Minibinder mutations against a Caenorhabditis Skp1-related protein

The binding site on this Skp1-related protein from Caenorhabditis is a largely helical surface where hydrophobic side chains lie among lysines, arginines and polar amides. A binder must cover the nonpolar parts without stranding polar groups that would otherwise be solvated. All structures and binding effects described here are computed predictions, not experimental measurements.

Target sequence: MELSGERKLRFKTSDGKIIESYENPFKLSQTIKDCLENNGGIPEEIPLESISSTTLKNIIKWLDFYKNLEFEEEVRDEQGHLGTCFLQEFDIKFFSTIDLIEINQILKASKFLDIDRLRRAGCAHMATLIRGSSVEEMKNFFAFDSDDDEEQMA

Starting binder, a three-helix design of 65 residues: EEEEEEEEEEELKEIFLVLAKIARALETGGPGDFVKVFKKILKKFEDVDYLEDLIDFLEYLAENQ

Predicted complex (target, then binder):
């Protein structure tokens, strides 16, 4: 059985596109690991009905960076919370180049794909932004215009 | 096309405003009742599965400040 060591994964995304990747990056996704294990091999296509190709490509970019790295699981505090030191330099750069609508999609997908480290890094990034922002900065950051929708109506 | 993006953006605005209120209540040492009320409001966004983790991080940050 030669497929197990050099195998490509083909994902059919919610927008109908086929995105190719490999087994190794997806070792970080418990959902995909379980899928492959329960299937007894790699299916021809793995449907991702709730994940767009744009979102999946971003996730693969993150997974590719970490595919050969080992994470040491941090000890949770007495309340079961993980510390903020999850944000490595790559994570900060990764999320900083992505708008919040897409980050939301990435986090929803990371929960479905059970990519625990990506989900926690993204949540830590967003929590830091929320904590570090004044009300005025949040209005500017999200283009809330909390009381003004004129730009969207034009 | 534009409608879908506006709905998602509007949902995120509401979620983040509530999260900002939670964060402020946590930082000021406000009554835990405010945090509980805002958490109840967030439950209507059950399709945003990561919110529990995000709130956990906000609580962690407040405790370590």
């Amino acid at each position: 059985m030669e497929l197990s060591g050099e195998r490509k994964l083909r994902f059919k995304t919610s927008d109908g596109k086929i995105i190719e990747s490999y087994e190794n990056p997806f070792k970080l996704s418990q959902t995909i690991k379980d899928c492959l294990e329960n299937n007894g091999g790699i299916p021809e296509e793995i449907p991702l009905e709730s994940i767009s190709s744009t979102t999946l490509k971003n996730i693969i970019k993150w997974l590719d960076f970490y595919k050969n790295l080992e994470f040491e699981e941090e000890v949770r505090d007495e309340q079961g919370h993980l510390g903020t030191c999850f944000l490595q330099e790559f994570d900060i750069k990764f999320f900083s180049t992505i708008d919040l609508i897409e980050i939301n999609q990435i986090l929803k997908a990371s929960k479905f794909l059970d990519i625990d480290r990506l989900r926690r890094a993204g949540c830590a990034h967003m929590a830091t932004l929320i904590r570090g922002s004044s009300v005025e900065e949040m209005k500017n950051f999200f283009a809330f215009d909390s009381d003004d929708d004129e730009e969207q109506m034009a | 096309e534009e409608e879908e993006e506006e709905e998602e953006e509007e949902e995120l605005k509401e979620i983040f405003l509530v999260l900002a209120k939670i964060a402020r209540a946590l930082e000021t040492g406000g009554p835990g009742d405010f945090v509980k009320v805002f958490k109840k409001i967030l439950k209507k966004f059950e399709d945003v599965d990561y919110l529990e983790d995000l709130i956990d991080f906000l609580e962690y940050l407040a405790e370590n400040q």

Residues numbered up to 65 belong to the binder, and all higher numbers to the target. Each variant is built on and compared with the template, the leading design at that point.

Variant 1. With Asp49→Val, predicted affinity falls sharply relative to the template. Asp49, in the loop before helix 3, rests against target Lys111, whereas the variant has no reliable bound structure. Losing a negative charge beside the lysine may contribute.

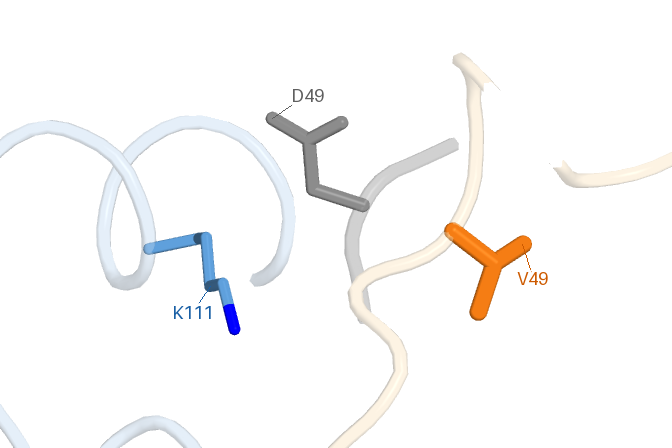
Asp49→Val beside Lys111, overlaid on the earlier design's pose, with the old side chain gray, the new one orange and target residues blue. Each close-up shows one of several predicted models, with close polar atoms joined by dashes; the text follows the consensus of the predictions, so the two can differ.

Variant 2. After Asp49→Val and Leu61→Gln, predicted affinity stands about level with the template. Val49 still meets Lys111, so valine can be accommodated. Gln61, in helix 3, keeps leucine's contact with Arg131 but loses Ala127 and a backbone hydrogen bond. Glutamine may offset the cost of Val49, although the contacts do not show how. The template is unchanged.

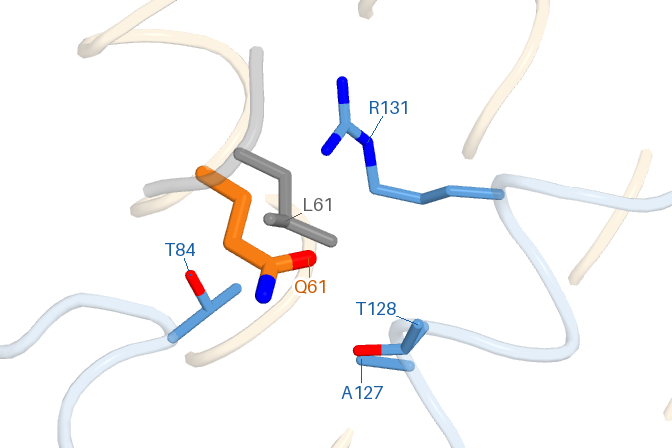
Leu61→Gln with target Thr84, Ala127, Thr128 and Arg131.

Variant 3. The Lys13→Ser, Glu27→Asp and Phe57→Gln variant is predicted to underperform the template badly, and its placement is uncertain. In the template's helix 1, Lys13 touches Phe144 and Glu27 forms a salt bridge with Arg131; in helix 3, Phe57 lies against Phe86, Arg120, Cys123 and Ala124. Shortening the first two side chains and making the third polar could each be costly.

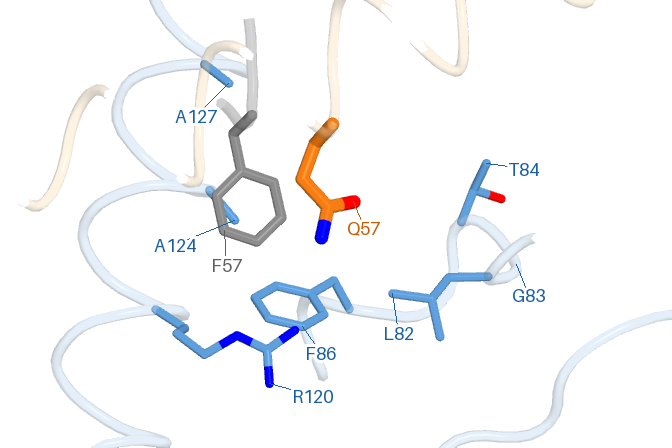
Phe57→Gln with target residues including Phe86, Arg120 and Ala124.

Variant 4. Val48→Ile with Asp56→Phe appears to impair modelled binding, and no dependable complex emerges. Loop residue Val48 only grazes Asn104 and Lys108, while Asp56 in helix 3 contacts His81. Both mutations add hydrophobic bulk near polar groups, but their effects cannot be separated.

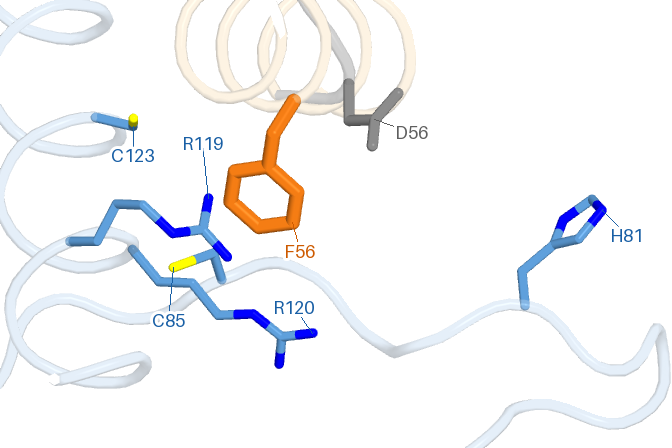
Asp56→Phe with target residues including His81, Arg119 and Arg120.

Variant 5. Carrying Ala20→Val, Phe57→Met and Leu61→Gln, the binder is expected to attach much more firmly. Val20, in helix 1, keeps Met138 and also reaches Val135. Flexible Met57 retains Cys123 and Ala124, exchanging Phe86 and Arg120 for Gly83 and Ala127. Gln61 stays against Ala127 and Arg131 and hydrogen-bonds to Thr128. Closer nonpolar fit and a partnered amide plausibly share the benefit. This variant becomes the template.

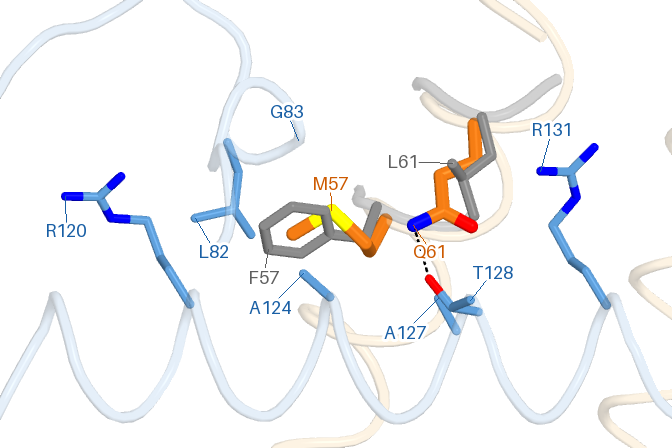
Phe57→Met and Leu61→Gln with target residues including Gly83, Ala124, Ala127, Thr128 and Arg131.

Variant 6. For Leu17→Ile, Tyr50→Phe and Met57→Gln, computed affinity drops steeply, and the binding geometry is unresolved. The template's Leu17, in helix 1, touches Met138 and Lys139, and Tyr50, in helix 3, hydrogen-bonds to Asn104. Phenylalanine cannot make that bond, and Gln57 would put an amide against a largely nonpolar patch. No single mutation can be blamed here.

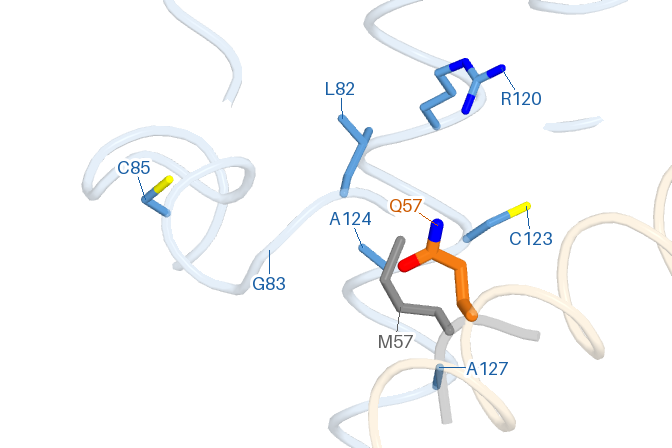
Met57→Gln with target residues including Gly83, Cys123, Ala124 and Ala127.

Variant 7. Predicted affinity after Leu12→Phe and Lys44→Arg roughly matches the template. Phe12, in helix 1, adds Leu100 and Met126 to leucine's contacts with Ile101 and Asn104. However, binder residues 17 and 20 lose Met138, which may cancel the gain. Position 44, in helix 2, has no persistent target contact with either side chain. Neither mutation is kept.

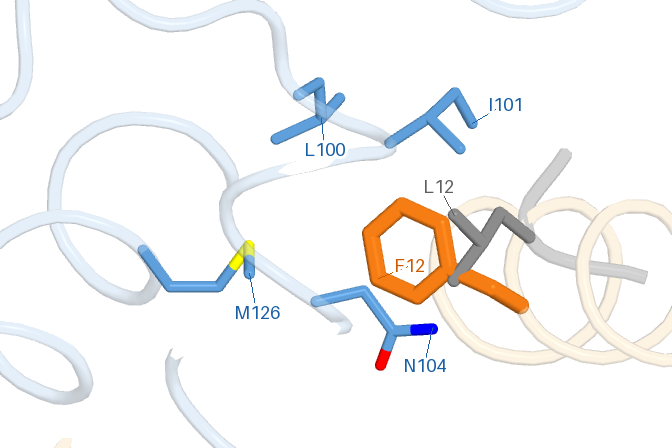
Leu12→Phe with target Leu100, Ile101, Asn104 and Met126.

Variant 8. In the model, the Glu9→Arg and Leu17→Ile variant outperforms the template. Glu9, in helix 1, touches only Ile101, while the longer arginine extends to Phe142 and Phe144, whose aromatic rings suit a positively charged neighbor. Ile17 keeps Lys139 but gives up Met138, and Gln61 gains a hydrogen bond to Arg131. Arg9 seems the likelier contributor, and both mutations enter the template.

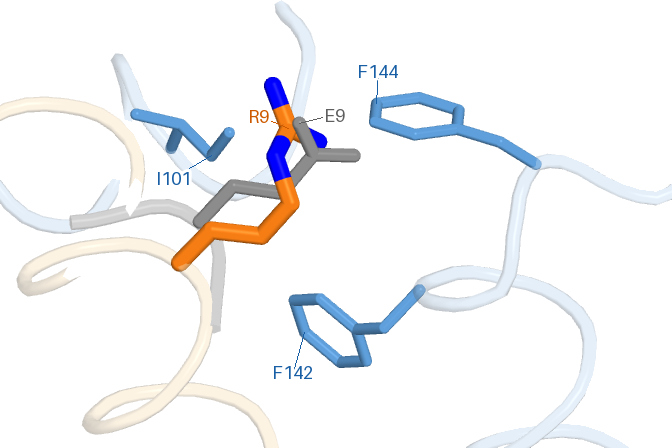
Glu9→Arg with target Ile101, Phe142 and Phe144.

Variant 9. Together, Arg9→Glu, Asp49→Val and Tyr50→Phe appear to weaken predicted binding severely. No trustworthy pose is available to show why. The mutations remove the arginine that reaches the target's phenylalanines, the charge beside Lys111 and the hydroxyl that bonds to Asn104.

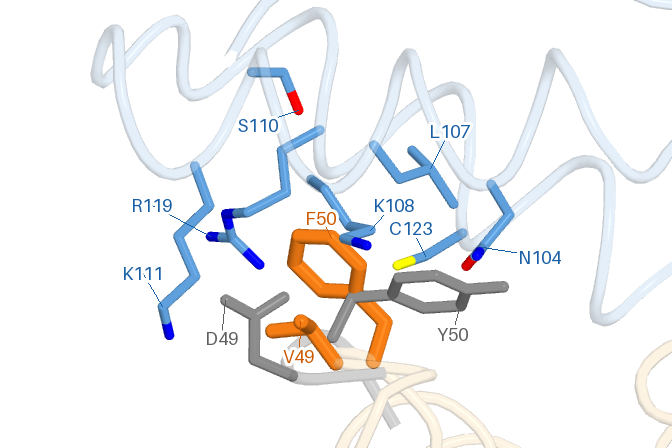
Tyr50→Phe and Asp49→Val with target residues including Asn104, Leu107, Lys108 and Lys111.

Variant 10. With Arg9→Glu, Asp49→Val and Ala62→Ile, the binder is expected to attach far less firmly, again without a settled pose. Ala62, in helix 3, has no regular target contact to lose. Tyr50 is intact, so suspicion falls on positions 9 and 49, although this variant cannot clear Ile62.

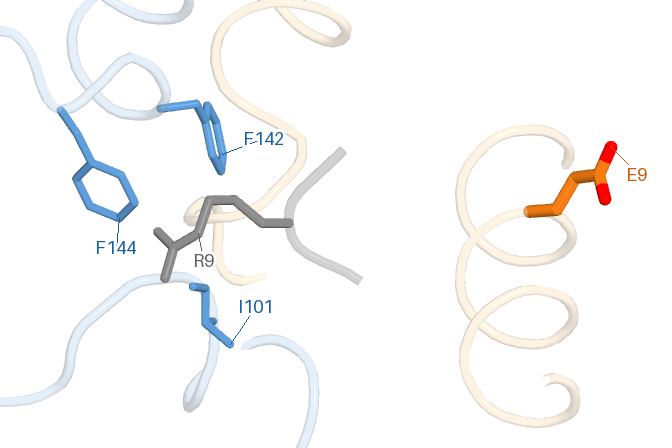
Arg9→Glu, overlaid on the earlier design's pose, with target Ile101, Phe142 and Phe144.

Variant 11. For Ala62→Ile alone, predicted affinity rises. The larger side chain reaches Arg131, probably covering part of its aliphatic stem. Elsewhere, Asp49 gains a backbone hydrogen bond to Lys111, Tyr50 reaches Met126 and Gln61 contacts Ala127, while Glu27 loses its salt bridge with Arg131. Ile62 joins the template and is an unlikely cause of the previous decline.

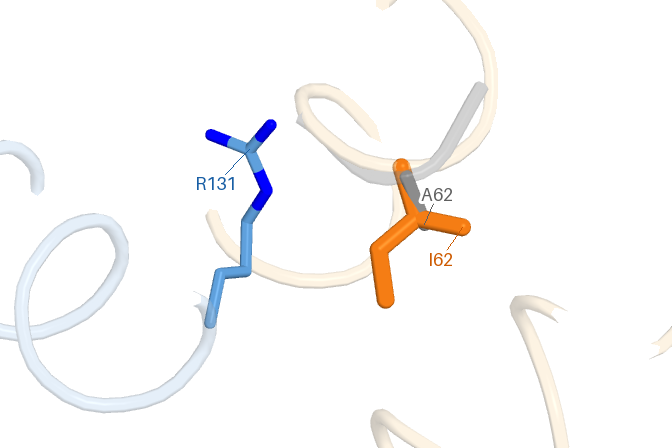
Ala62→Ile with target Arg131.

Variant 12. After Arg9→Glu and Ile22→Ala, computed affinity stands below the template. Glu9 retains Ile101 but loses arginine's contact with Phe142 and its hydrogen bond to that residue's backbone. Salt bridges gained by Glu8 and Glu27 evidently do not compensate. The result supports arginine at position 9, although Ala22, which like Ile22 stays off the target, could affect the binder's own fold.

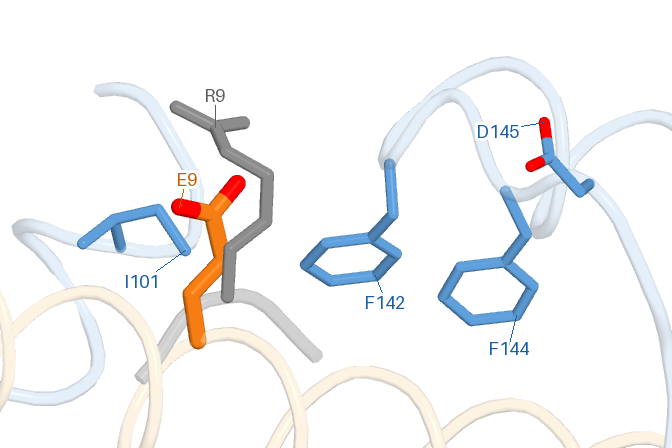
Arg9→Glu with target Ile101, Phe142, Phe144 and Asp145.

Variant 13. The Glu11→Gln variant's predicted binding parallels the template. This helix 1 position goes from no lasting contact to a marginal one with Lys108, and Asp49 loses its backbone hydrogen bond to Lys111. Charge at this peripheral position seems to matter little, and Glu11 stays.

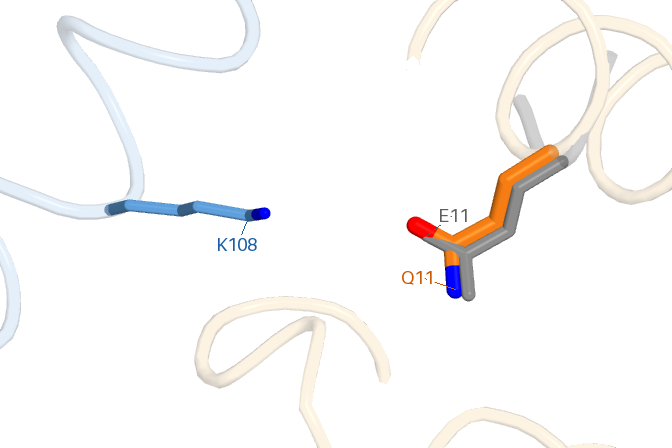
Glu11→Gln with target Lys108.

Variant 14. Tyr50→Phe alone appears to impair modelled binding greatly. The ring remains against Asn104, Leu107 and Met126, but the hydrogen bond to Asn104 disappears, along with contacts to Lys108 and Cys123. Gln61 also loses a hydrogen bond to the Thr128 backbone. The hydroxyl probably holds the ring in place, and its absence may help explain variants 6 and 9.

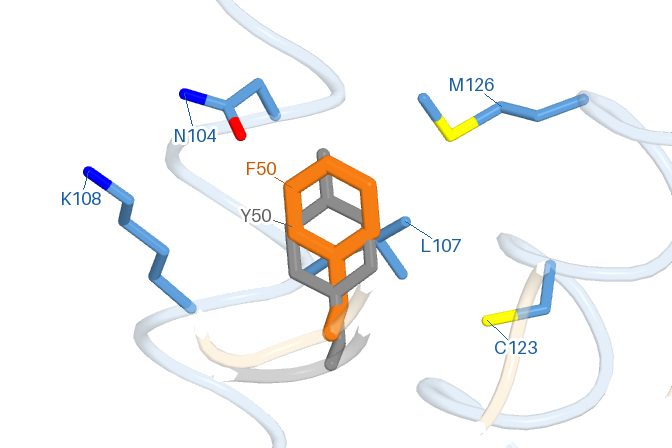
Tyr50→Phe with target Asn104, Leu107, Lys108, Cys123 and Met126.

Variant 15. Carrying Tyr50→Phe and Asp56→Glu, the binder is predicted to attach much less firmly. Phe50 again lacks the hydrogen bond and now touches only Asn104 and Leu107. Asp56 has no stable contact in this template, and the longer glutamate merely brushes His81, offering no rescue.

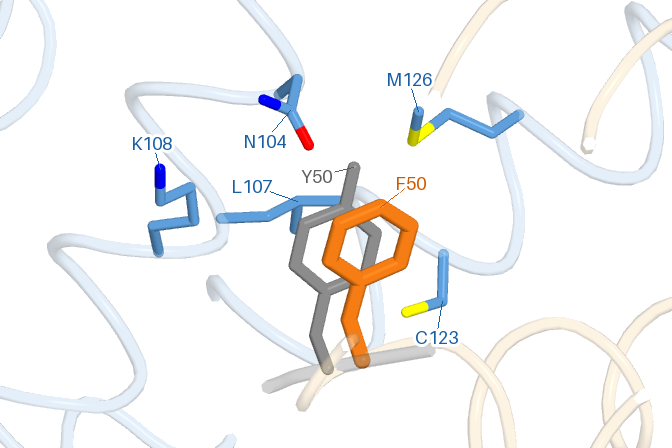
Tyr50→Phe with target Asn104, Leu107, Lys108, Cys123 and Met126.

Variant 16. With Met57→Ile and Tyr60→Glu, predicted affinity stays about level. Ile57 keeps Cys123 and Ala124 but loses Ala127, and Glu60 gives up the contacts that tyrosine makes from helix 3 to Gly83 and Thr84. Another aliphatic residue thus seems acceptable at position 57, and the Tyr60 contacts appear dispensable. The template is retained.

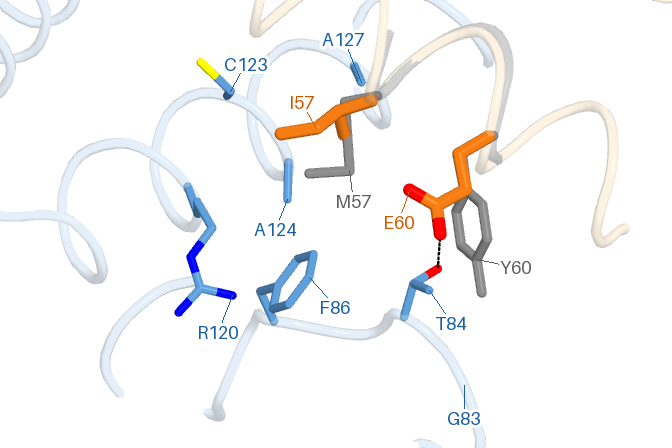
Met57→Ile and Tyr60→Glu with target residues including Gly83, Thr84, Cys123, Ala124 and Ala127.

The best design overall is variant 11, which combines Glu9→Arg, Leu17→Ile, Ala20→Val, Phe57→Met, Leu61→Gln and Ala62→Ile. It is predicted to bind far better than the starting design, with a confidently modelled interface.

Final sequence: EEEEEEEEREELKEIFIVLVKIARALETGGPGDFVKVFKKILKKFEDVDYLEDLIDMLEYQIENQ

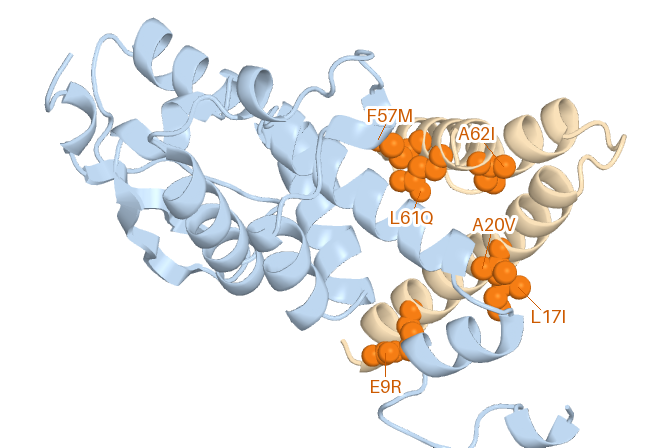
The final complex, with the target pale blue, the binder pale orange and side chains that differ from the start as orange spheres.

The predictions favor a hydrophobic center with specific polar contacts around it. In helix 1, binder Leu12, Phe16, Ile17, Leu19 and Val20 cover target Leu100, Ile101, Met126, Ile130, Val135, Met138 and Phe142. In helix 3, Leu54, Leu58 and an aliphatic residue at 57 cover the stretch from Cys123 to Ile130. Phe16, Leu19, Leu54 and Leu58 are never mutated, so their roles rest on contacts alone.

The clearest preferences, each shown by a single mutation, are tyrosine at 50 to hydrogen-bond with Asn104 and isoleucine over alanine at 62 beside Arg131. Combined mutations also favor arginine at 9 near Phe142 and glutamine at 61 near Thr128 and Arg131, while positions 11, 44 and 60 seem tolerant. The models argue most strongly against phenylalanine at 50. They also disfavor valine in place of Asp49, despite one neutral combination, and, less conclusively, glutamate at 9, glutamine at 57 and added hydrophobic bulk at 48 and 56.